# An antibody Fv against S-adenosyl-L-homocysteine hydrolase

Let's begin with a tryptophan. It sat on a helix of our target, S-adenosyl-L-homocysteine hydrolase from Arenibacterium arenosum, in a site that also offered hydrophobic side chains and a polar stretch of strand. Every structure here was modelled, so please take each effect on binding as a prediction rather than a measurement.

The target sequence: MVCMPQYELDAALVDWYGERALPGQDGDPTTVWVSPETGTWSVVRYRADGNGCVIASGEDWNKAATRPEVVAALSD

The starting Fv: VH: EVKLVESGEGLVKPGGSLKLSCAASGFTLSIYRMSWVRQTPEKRLDWVAYINPIDGKTYYADTVKGRFTISRDNARNTLYLQMSSLKSEDTAMYYCTRDGRRIPEARMDVWGTGTTVTVSS VL: DIVMTQSQKFMSTSVGDRVSVTCKASQNVYQLLAWYQQKSGQSPKVVIYSITNRASGVPDRFTGSGSGTDFTLTISNVQSEDLAEYFCHQMYSKPETFGGGTKLEIK

Folding the sequences together gives this model.
């Protein structure tokens, strides 16, 4: 599990991987980031210490969004 | 088979120019972050430049900024490094590299075979 | 820039030994730390990424450890084919930087 300061994590997701947070996730325990161009994705948990942690990631978000292991990660 | 093959080696005088190419096969290079990394005669590895996937935004080491240009040709699946105003400290083996596509896989997972640039009078 | 320091430039060992290559970052690089192996006349190859993960095809005798600023690549049961130079690499902060290398010699 990779963790870093949330500002740095968010910047890397956008800048290096072209991922953007999906809309409508305010208040959720996790935030899903997806690249519209490549389909790569990351599930991030933001912690009270100011770090964000990538708890799941993969490719082809449209397929992955229905897989049980991904659904379970979003519910944690 | 995934591979990267550099070309364009040369011996140039200070102030000269040279263009390096890196042919990618087995993957689409435009969806990866691609880099040039050089190895000096003293074996030190220095990152030179990278180009981001998709939007193609570029970044350069301070030592080469304004002198080198990284680019890619998506139709030819080829990465380039245009070098100008070359200096003796640019003498190195130049590698193109492919980065992992996700933060937990951050690494240079494919390296080319390298091409030599020598800058001397 | 984050300076990556490998304090030992050369290490000498024997087949079957355990050796540890160290790397120190000038500031926290979190888990964005990789190790590369370069044999004479070859390109570097990643052996460890994210501090502890072995790349595909890398033997179990290679292990990575550490956190934050202090990192170690350990080779147990050293084999003659492990003769190489080893580099650490951080990908947390621009510019990405490499350690100066540690050349492992087998006697």
């Amino acid at each position: 599990m990779v963790c870093m300061p949330q500002y740095e994590l968010d910047a890397a997701l956008v800048d290096w991987y072209g991922e953007r947070a999906l809309p409508g996730q305010d208040g959720d325990p996790t935030t899903v980031w997806v690249s519209p161009e490549t389909g790569t994705w990351s599930v991030v948990r933001y912690r009270a210490d100011g770090n964000g942690c990538v708890i799941a990631s993969g490719e082809d978000w449209n397929k992955a969004a229905t897989r049980p292991e991904v659904v379970a990660a979003l519910s944690d | 088979e995934v591979k990267l093959v550099e070309s364009g080696e040369g011996l140039v005088k200070p102030g000269g120019s040279l263009k390096l190419s890196c042919a990618a096969s087995g993957f689409t290079l435009s969806i990866y972050r691609m880099s040039w990394v050089r190895q000096t005669p003293e074996k030190r590895l220095d990152w030179v430049a990278y180009i981001n996937p998709i939007d193609g935004k570029t970044y350069y080491a301070d030592t080469v900024k304004g002198r080198f240009t990284i680019s890619r040709d998506n139709a030819r699946n080829t990465l380039y490094l245009q070098m100008s105003s070359l200096k003796s400290e640019d003498t190195a083996m130049y590698y193109c590299t492919r980065d992992g596509r996700r933060i937990p896989e951050a690494r240079m997972d494919v390296w080319g075979t390298g091409t030599t640039v020598t800058v001397s009078s | 820039d984050i300076v990556m320091t490998q304090s030992q430039k050369f290490m000498s060992t024997s087949v079957g030994d355990r050796v540890s290559v160290t790397c120190k970052a000038s500031q926290n690089v979190y888990q964005l730390l990789a190790w590369y192996q370069q044999k004479s006349g070859q390109s570097p190859k990643v052996v460890i990424y994210s501090i502890t993960n072995r790349a595909s095809g890398v033997p179990d005798r290679f292990t990575g450890s550490g956190s934050g600023t202090d990192f170690t690549l350990t080779i147990s049961n050293v084999q003659s084919e492990d003769l190489a130079e080893y580099f650490c690499h951080q990908m947390y902060s621009k510019p990405e930087t490499f350690g100066g290398g540690t050349k492992l010699e087998i006697k």

I'll mark the binder's heavy and light chains with H: and L: and leave target residues bare, numbering each chain sequentially. Our tryptophan, W16, began among H:R33, H:Y50, H:P53 and L:K94. CDR-H3 reached from M4 across to E59, and CDR-L1 lay along V2 to P5. Each mutant was made from, and compared with, the baseline, meaning the best design so far.

## Around W16 and along CDR-H3

We start in CDR-L3 with L:M91L, at a methionine that only grazed W16. The substitution was predicted to be neutral and was not kept. Leucine made no lasting target contact, so that light touch probably mattered little.

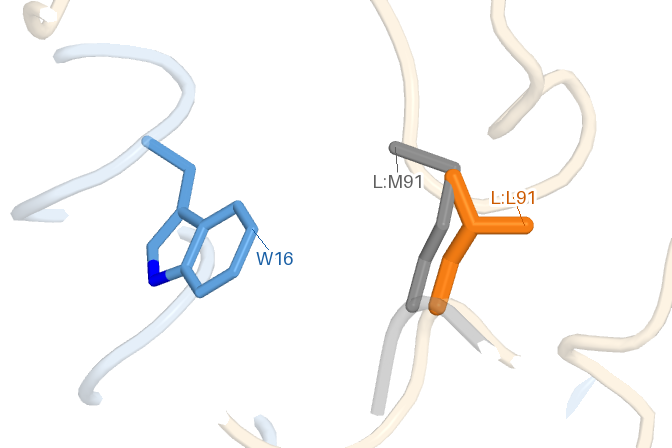
L:M91L beside W16, with the old side chain in gray, the new one in orange and target residues in blue. These views use one predicted model apiece and draw its polar contacts as dashes; a bond that most other predictions lack is treated as absent in the text.

Next, H:R101K came with L:K94A. The arginine had rested on T40 and formed a salt bridge with E59, while the lysine lay against W16. This mutant ranked lower. It could not be placed reliably on the target, so keeping a positive charge at H:101 was not enough here, though either substitution could have been responsible.

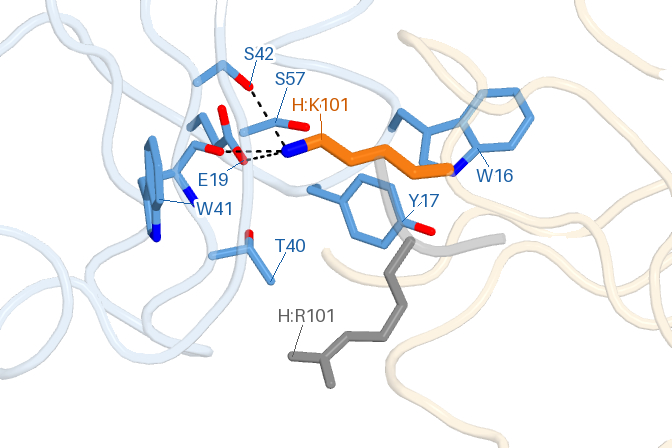
H:R101K with W16, Y17, T40 and S57.

What about H:I103R? This CDR-H3 isoleucine nestled among V2, M4, L13 and Y17. Arginine made a far poorer predicted binder. Its binding mode was uncertain, but a long, charged side chain would plausibly be costly to bury among such hydrophobic neighbours.

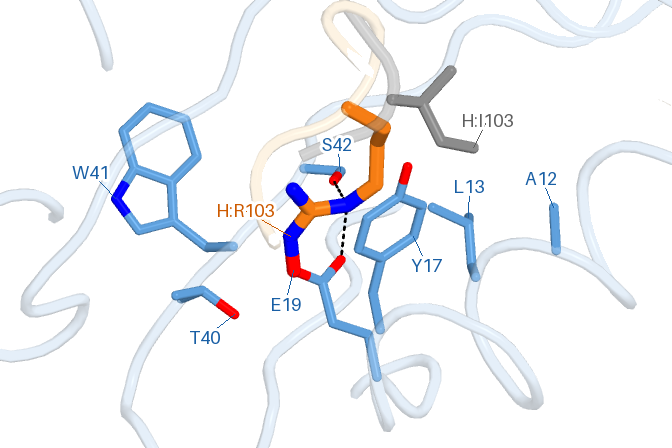
H:I103R near A12, L13 and Y17.

H:I103L changed the same residue, together with L:Y30Q, at a CDR-L1 tyrosine that covered C3, M4 and P5. The pair ranked far worse. No dependable pose emerged, and I can't separate the altered branching at one position from the lost ring at the other.

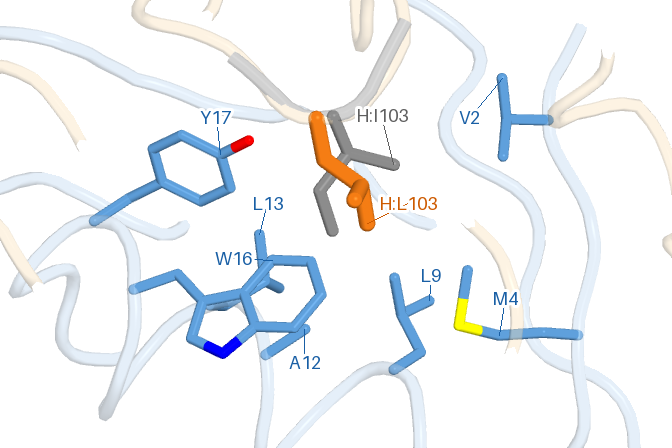
H:I103L among V2, M4, L13 and Y17.

Then H:R101G and L:M91I replaced the salt-bridge partner of E59 and the methionine brushing W16. Together they were expected to reduce affinity greatly. The complex was left poorly defined. Glycine removes the side chain and can loosen a loop, although the isoleucine may have contributed too.

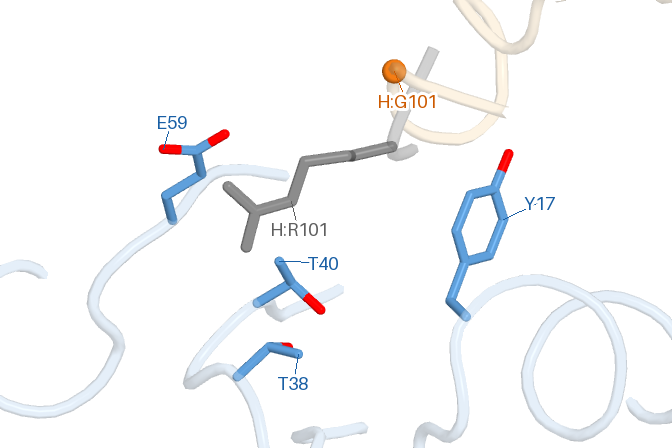
H:R101G with Y17, T38, T40 and E59.

## CDR-H2 and the target's strands

In CDR-H2, H:Y59F took the hydroxyl from a tyrosine that had no persistent target contact. The mutant ranked about the same, and the baseline stayed. Phenylalanine found no steady partner either, suggesting that the hydroxyl did little in this setting.

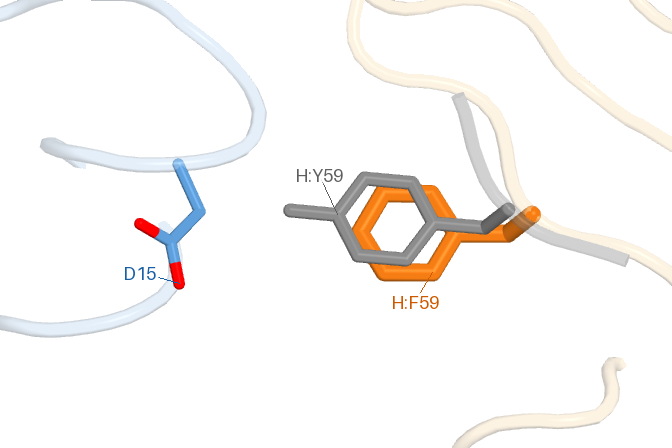
H:Y59F near D15.

H:R101L changed the arginine on T40 and E59 by itself. It was predicted to be deleterious. There was no trustworthy pose to inspect, but leucine cannot pair with a carboxylate, which makes the lost salt bridge a reasonable suspect.

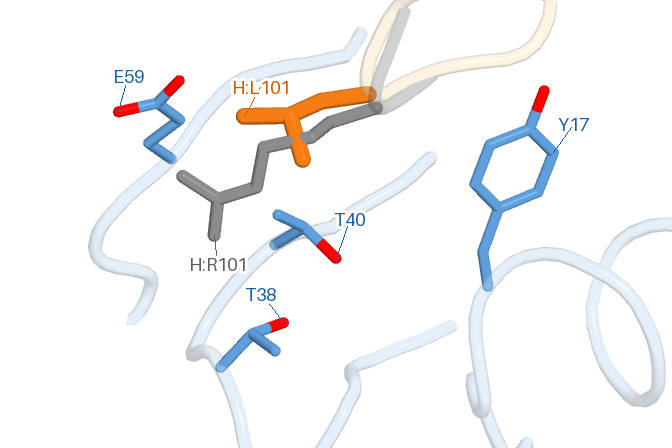
H:R101L alongside Y17, T38, T40 and E59.

With L:Y30L, an aliphatic side chain replaced the ring over C3, M4 and P5. This one ranked far lower. Its placement was unresolved; my inference is that a broad aromatic face suited the methionine and proline better than a small branched group did.

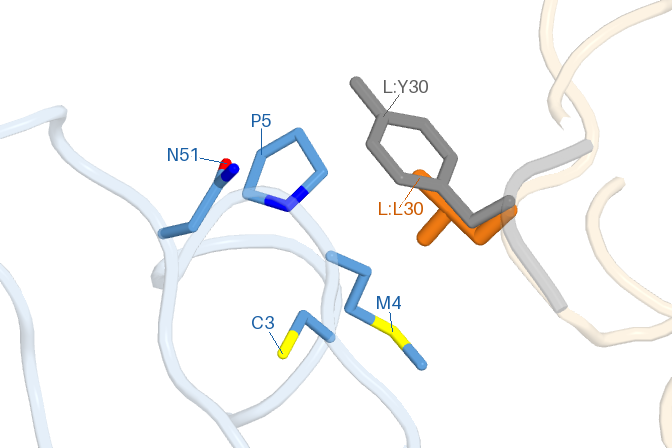
L:Y30L laid onto the earlier design's pose, with C3, M4, P5 and N51.

## CDR-H3 and CDR-L3

Still working from the starting design, we come to H:D99L, at the beginning of CDR-H3, where the aspartate had no regular contact with the target. The mutant ranked higher and became the baseline. Leucine made no steady contact either, but H:R33 now packed against and hydrogen-bonded to Y17, and H:Y50 bonded to the W16 backbone. Meanwhile, H:I31 and H:I54 lost packing on T38. The effect was presumably indirect, perhaps through a resettling of the loops once the charge was gone.

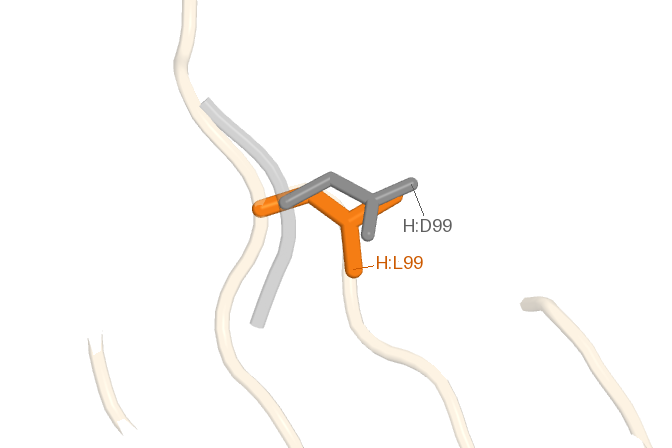
H:D99L, with no target residue close enough to be drawn.

Further along that loop, H:P104T replaced a proline lying against V2, V54 and S57. It was expected to enhance affinity greatly, and it was carried forward. Threonine still touched V2 and V54 and formed a hydrogen bond with S57. Elsewhere, H:N52 gained a bond to the W16 backbone, and H:I103 left V2. With both a methyl and a hydroxyl, threonine seemed well matched to this border between nonpolar and polar surface, though freeing the backbone from proline may also have helped.

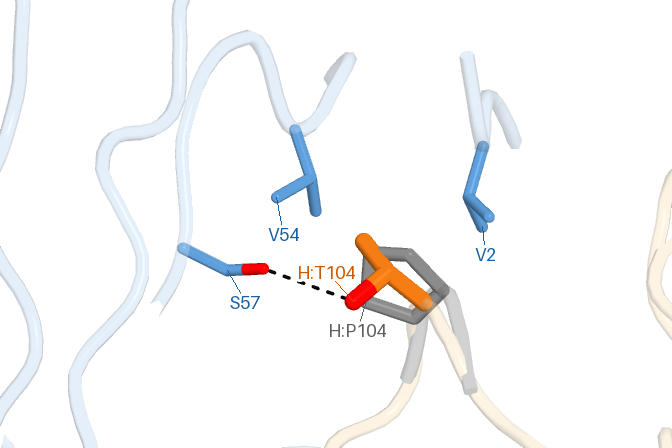
H:P104T with V2, V54 and S57.

Over in CDR-L3, L:E96L changed a glutamate with no stable target partner. The result was a poorer predicted binder. Leucine did reach W16, while the contact with V2 passed from H:T104 back to H:I103. Those contacts don't readily explain the decline; the glutamate may have supported the binder's own loops.

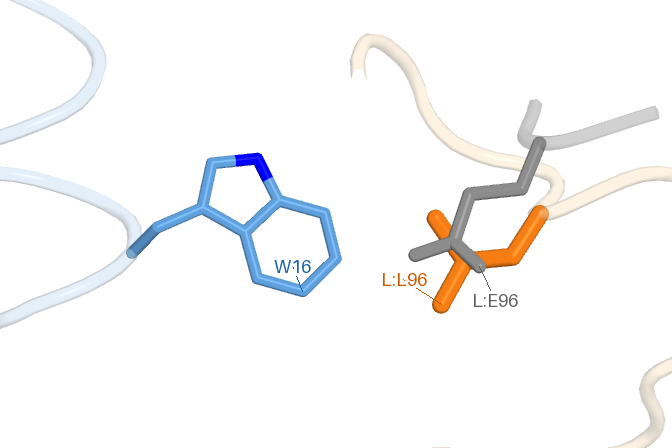
L:E96L next to W16.

Now take H:R102S with L:K94L. The arginine stretched over T40, S57, G58 and E59 and hydrogen-bonded to the S57 backbone, and the lysine touched W16. The combination ranked worse. Serine only skimmed Y17 and S57, whereas leucine stayed on W16 and H:I54 picked up Y17. Lost coverage of the strand was a plausible cause, but neither substitution was tested alone.

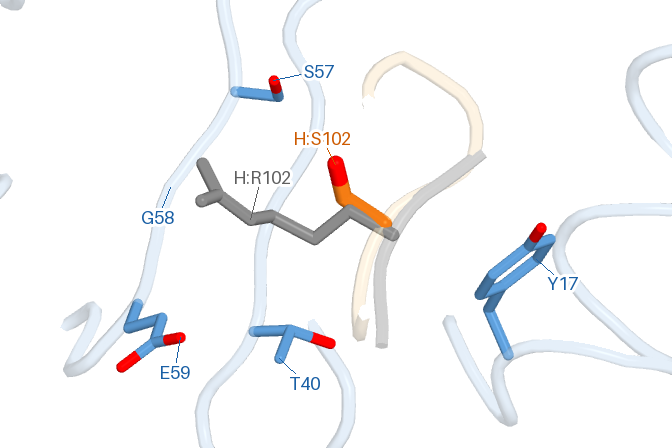
H:R102S with Y17, T40, S57, G58 and E59.

H:R102Y put a ring in place of that same strand-covering arginine. This substitution was expected to reduce affinity. Tyrosine covered the same residues, and H:I103 added V54, but the hydrogen bond to the S57 backbone disappeared. Bulk alone apparently could not stand in for arginine's polar end.

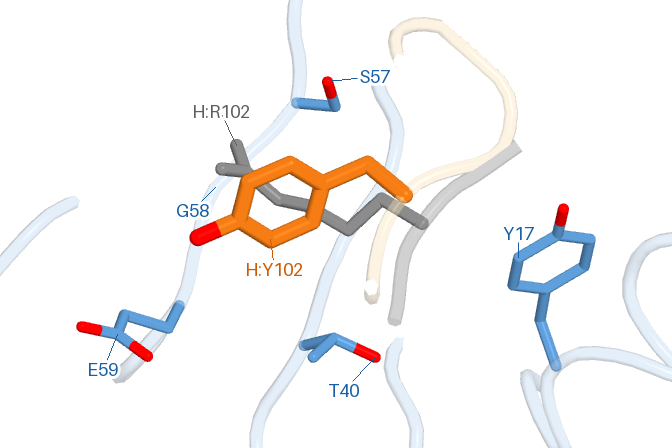
H:R102Y against T40, S57, G58 and E59.

## The target's N-terminus and the T38 loop

In CDR-L1, L:Q31L replaced a glutamine that leaned on V2. The mutant was a much poorer predicted binder. Modelling gave it no reliable orientation. Glutamine had hydrogen-bonded to the C3 backbone in the starting design, so losing that ability may have mattered.

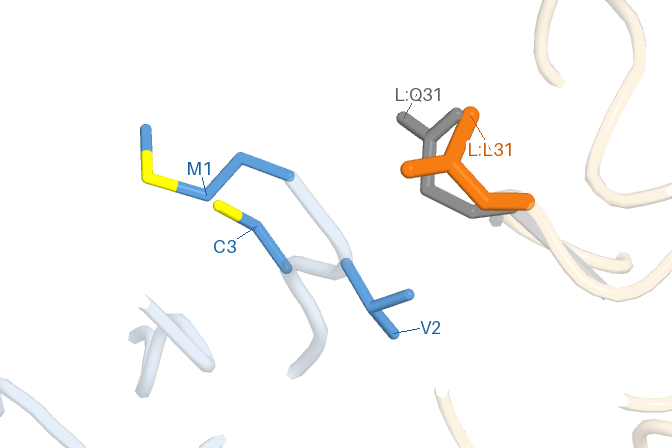
L:Q31L by M1, V2 and C3.

H:R101A shortened the arginine that by now bonded to the T38 backbone as well as engaging T40 and E59. It was predicted to be strongly deleterious. Alanine scarcely reached Y17, T40 or E59. H:R102 took over the salt bridge but lost its bond to the S57 backbone, and H:N52 lost its bond to the W16 backbone. The neighbouring arginine, it seemed, could not do both jobs.

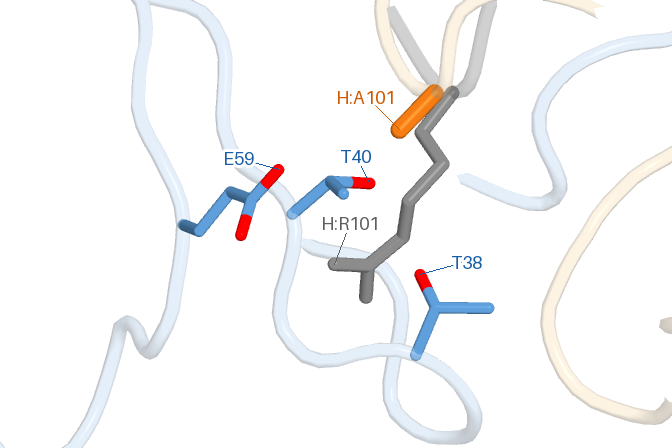
H:R101A with T38, T40 and E59.

H:I54N and L:K94P arrived together. The CDR-H2 isoleucine then touched G18, E37 and T38, and the lysine sat on W16. This mutant ranked better, and both substitutions entered the baseline. Asparagine kept only E37, and proline stayed against W16, while H:R33 let go of Y17 and H:N52 lost its bond to the W16 backbone. The contacts don't account for the gain. A polar residue near E37 or a stiffer CDR-L3 might have helped, but I can credit neither separately.

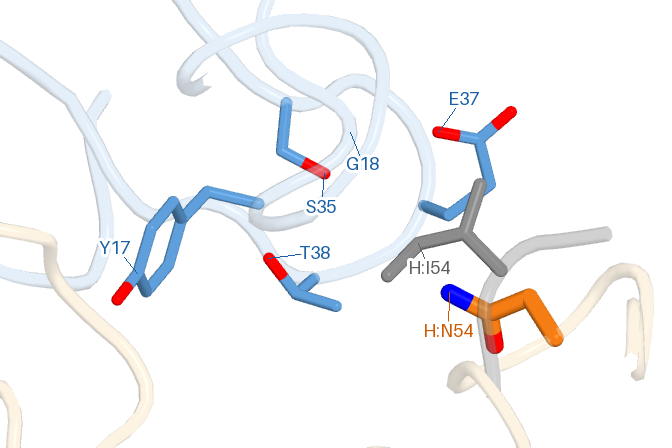
H:I54N near G18, E37 and T38.

## The light chain at W16 and P5

On this baseline, L:E96L came up again, with the glutamate still lacking a steady target contact. Once more it ranked lower. Leucine met W16 and H:N54 bonded to the Y17 backbone, but packing was lost between H:Y59 and W16, H:R102 and E59, and L:Y92 and M4. In both backgrounds, the added contact seemed to come at a cost elsewhere.

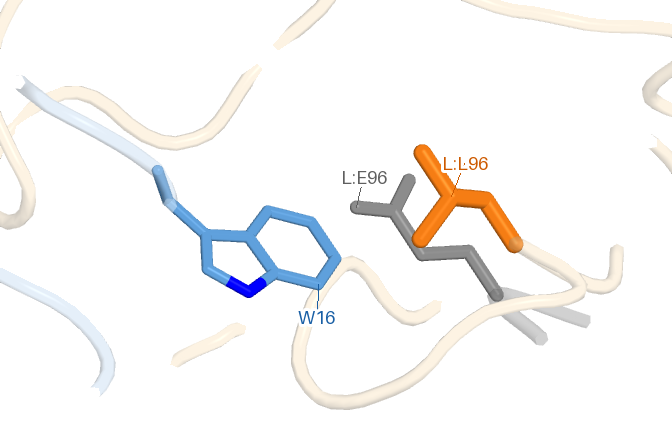
L:E96L and the nearby W16.

L:Y30E placed an acid where the tyrosine lay over M4 and P5. A large reduction in affinity was predicted. Glutamate held M4 but not P5, although L:L32 gained V2. As with the other replacements here, the missing aromatic surface was a likely explanation.

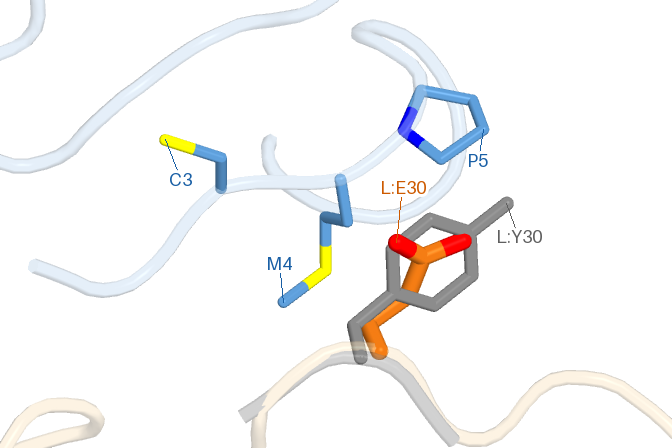
L:Y30E with C3, M4 and P5.

## The whole interface

So where did we end up? The best design carried H:I54N, H:D99L, H:P104T and L:K94P. It ranked far better than the start, and its interface was modelled with confidence.

Its sequence: VH: EVKLVESGEGLVKPGGSLKLSCAASGFTLSIYRMSWVRQTPEKRLDWVAYINPNDGKTYYADTVKGRFTISRDNARNTLYLQMSSLKSEDTAMYYCTRLGRRITEARMDVWGTGTTVTVSS VL: DIVMTQSQKFMSTSVGDRVSVTCKASQNVYQLLAWYQQKSGQSPKVVIYSITNRASGVPDRFTGSGSGTDFTLTISNVQSEDLAEYFCHQMYSPPETFGGGTKLEIK

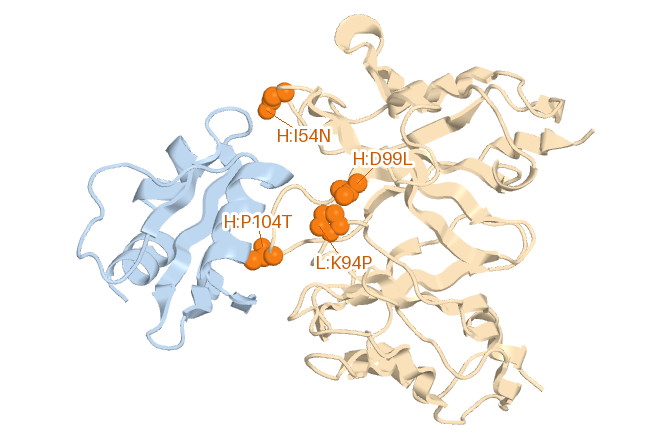
The final complex, with the target in pale blue, the binder in pale orange and side chains that differ from the start as orange spheres.

What did this target want? The predictions favored a CDR-H3 with two kinds of chemistry. On the polar side, arginine at H:101 paired with E59, and arginine at H:102 lay along the strand and hydrogen-bonded to S57. On the nonpolar side, isoleucine at H:103 sat against M4, L13 and Y17. Threonine at H:104 served both, packing on V54 while bonding to S57, and leucine was preferred to aspartate at H:99, off the contact surface.

In the light chain, they favored tyrosine at L:30 over M4 and P5, and glutamine at L:31 beside the C3 backbone. W16 ended up against H:R33, H:Y59 and L:P94, with that proline supported only as a pair with H:N54.

The predictions argued against replacing either CDR-H3 arginine at H:101 or H:102, putting a long charged residue at H:103, removing the ring at L:30, or placing leucine at L:31 or L:96, even though the latter added a contact with our tryptophan.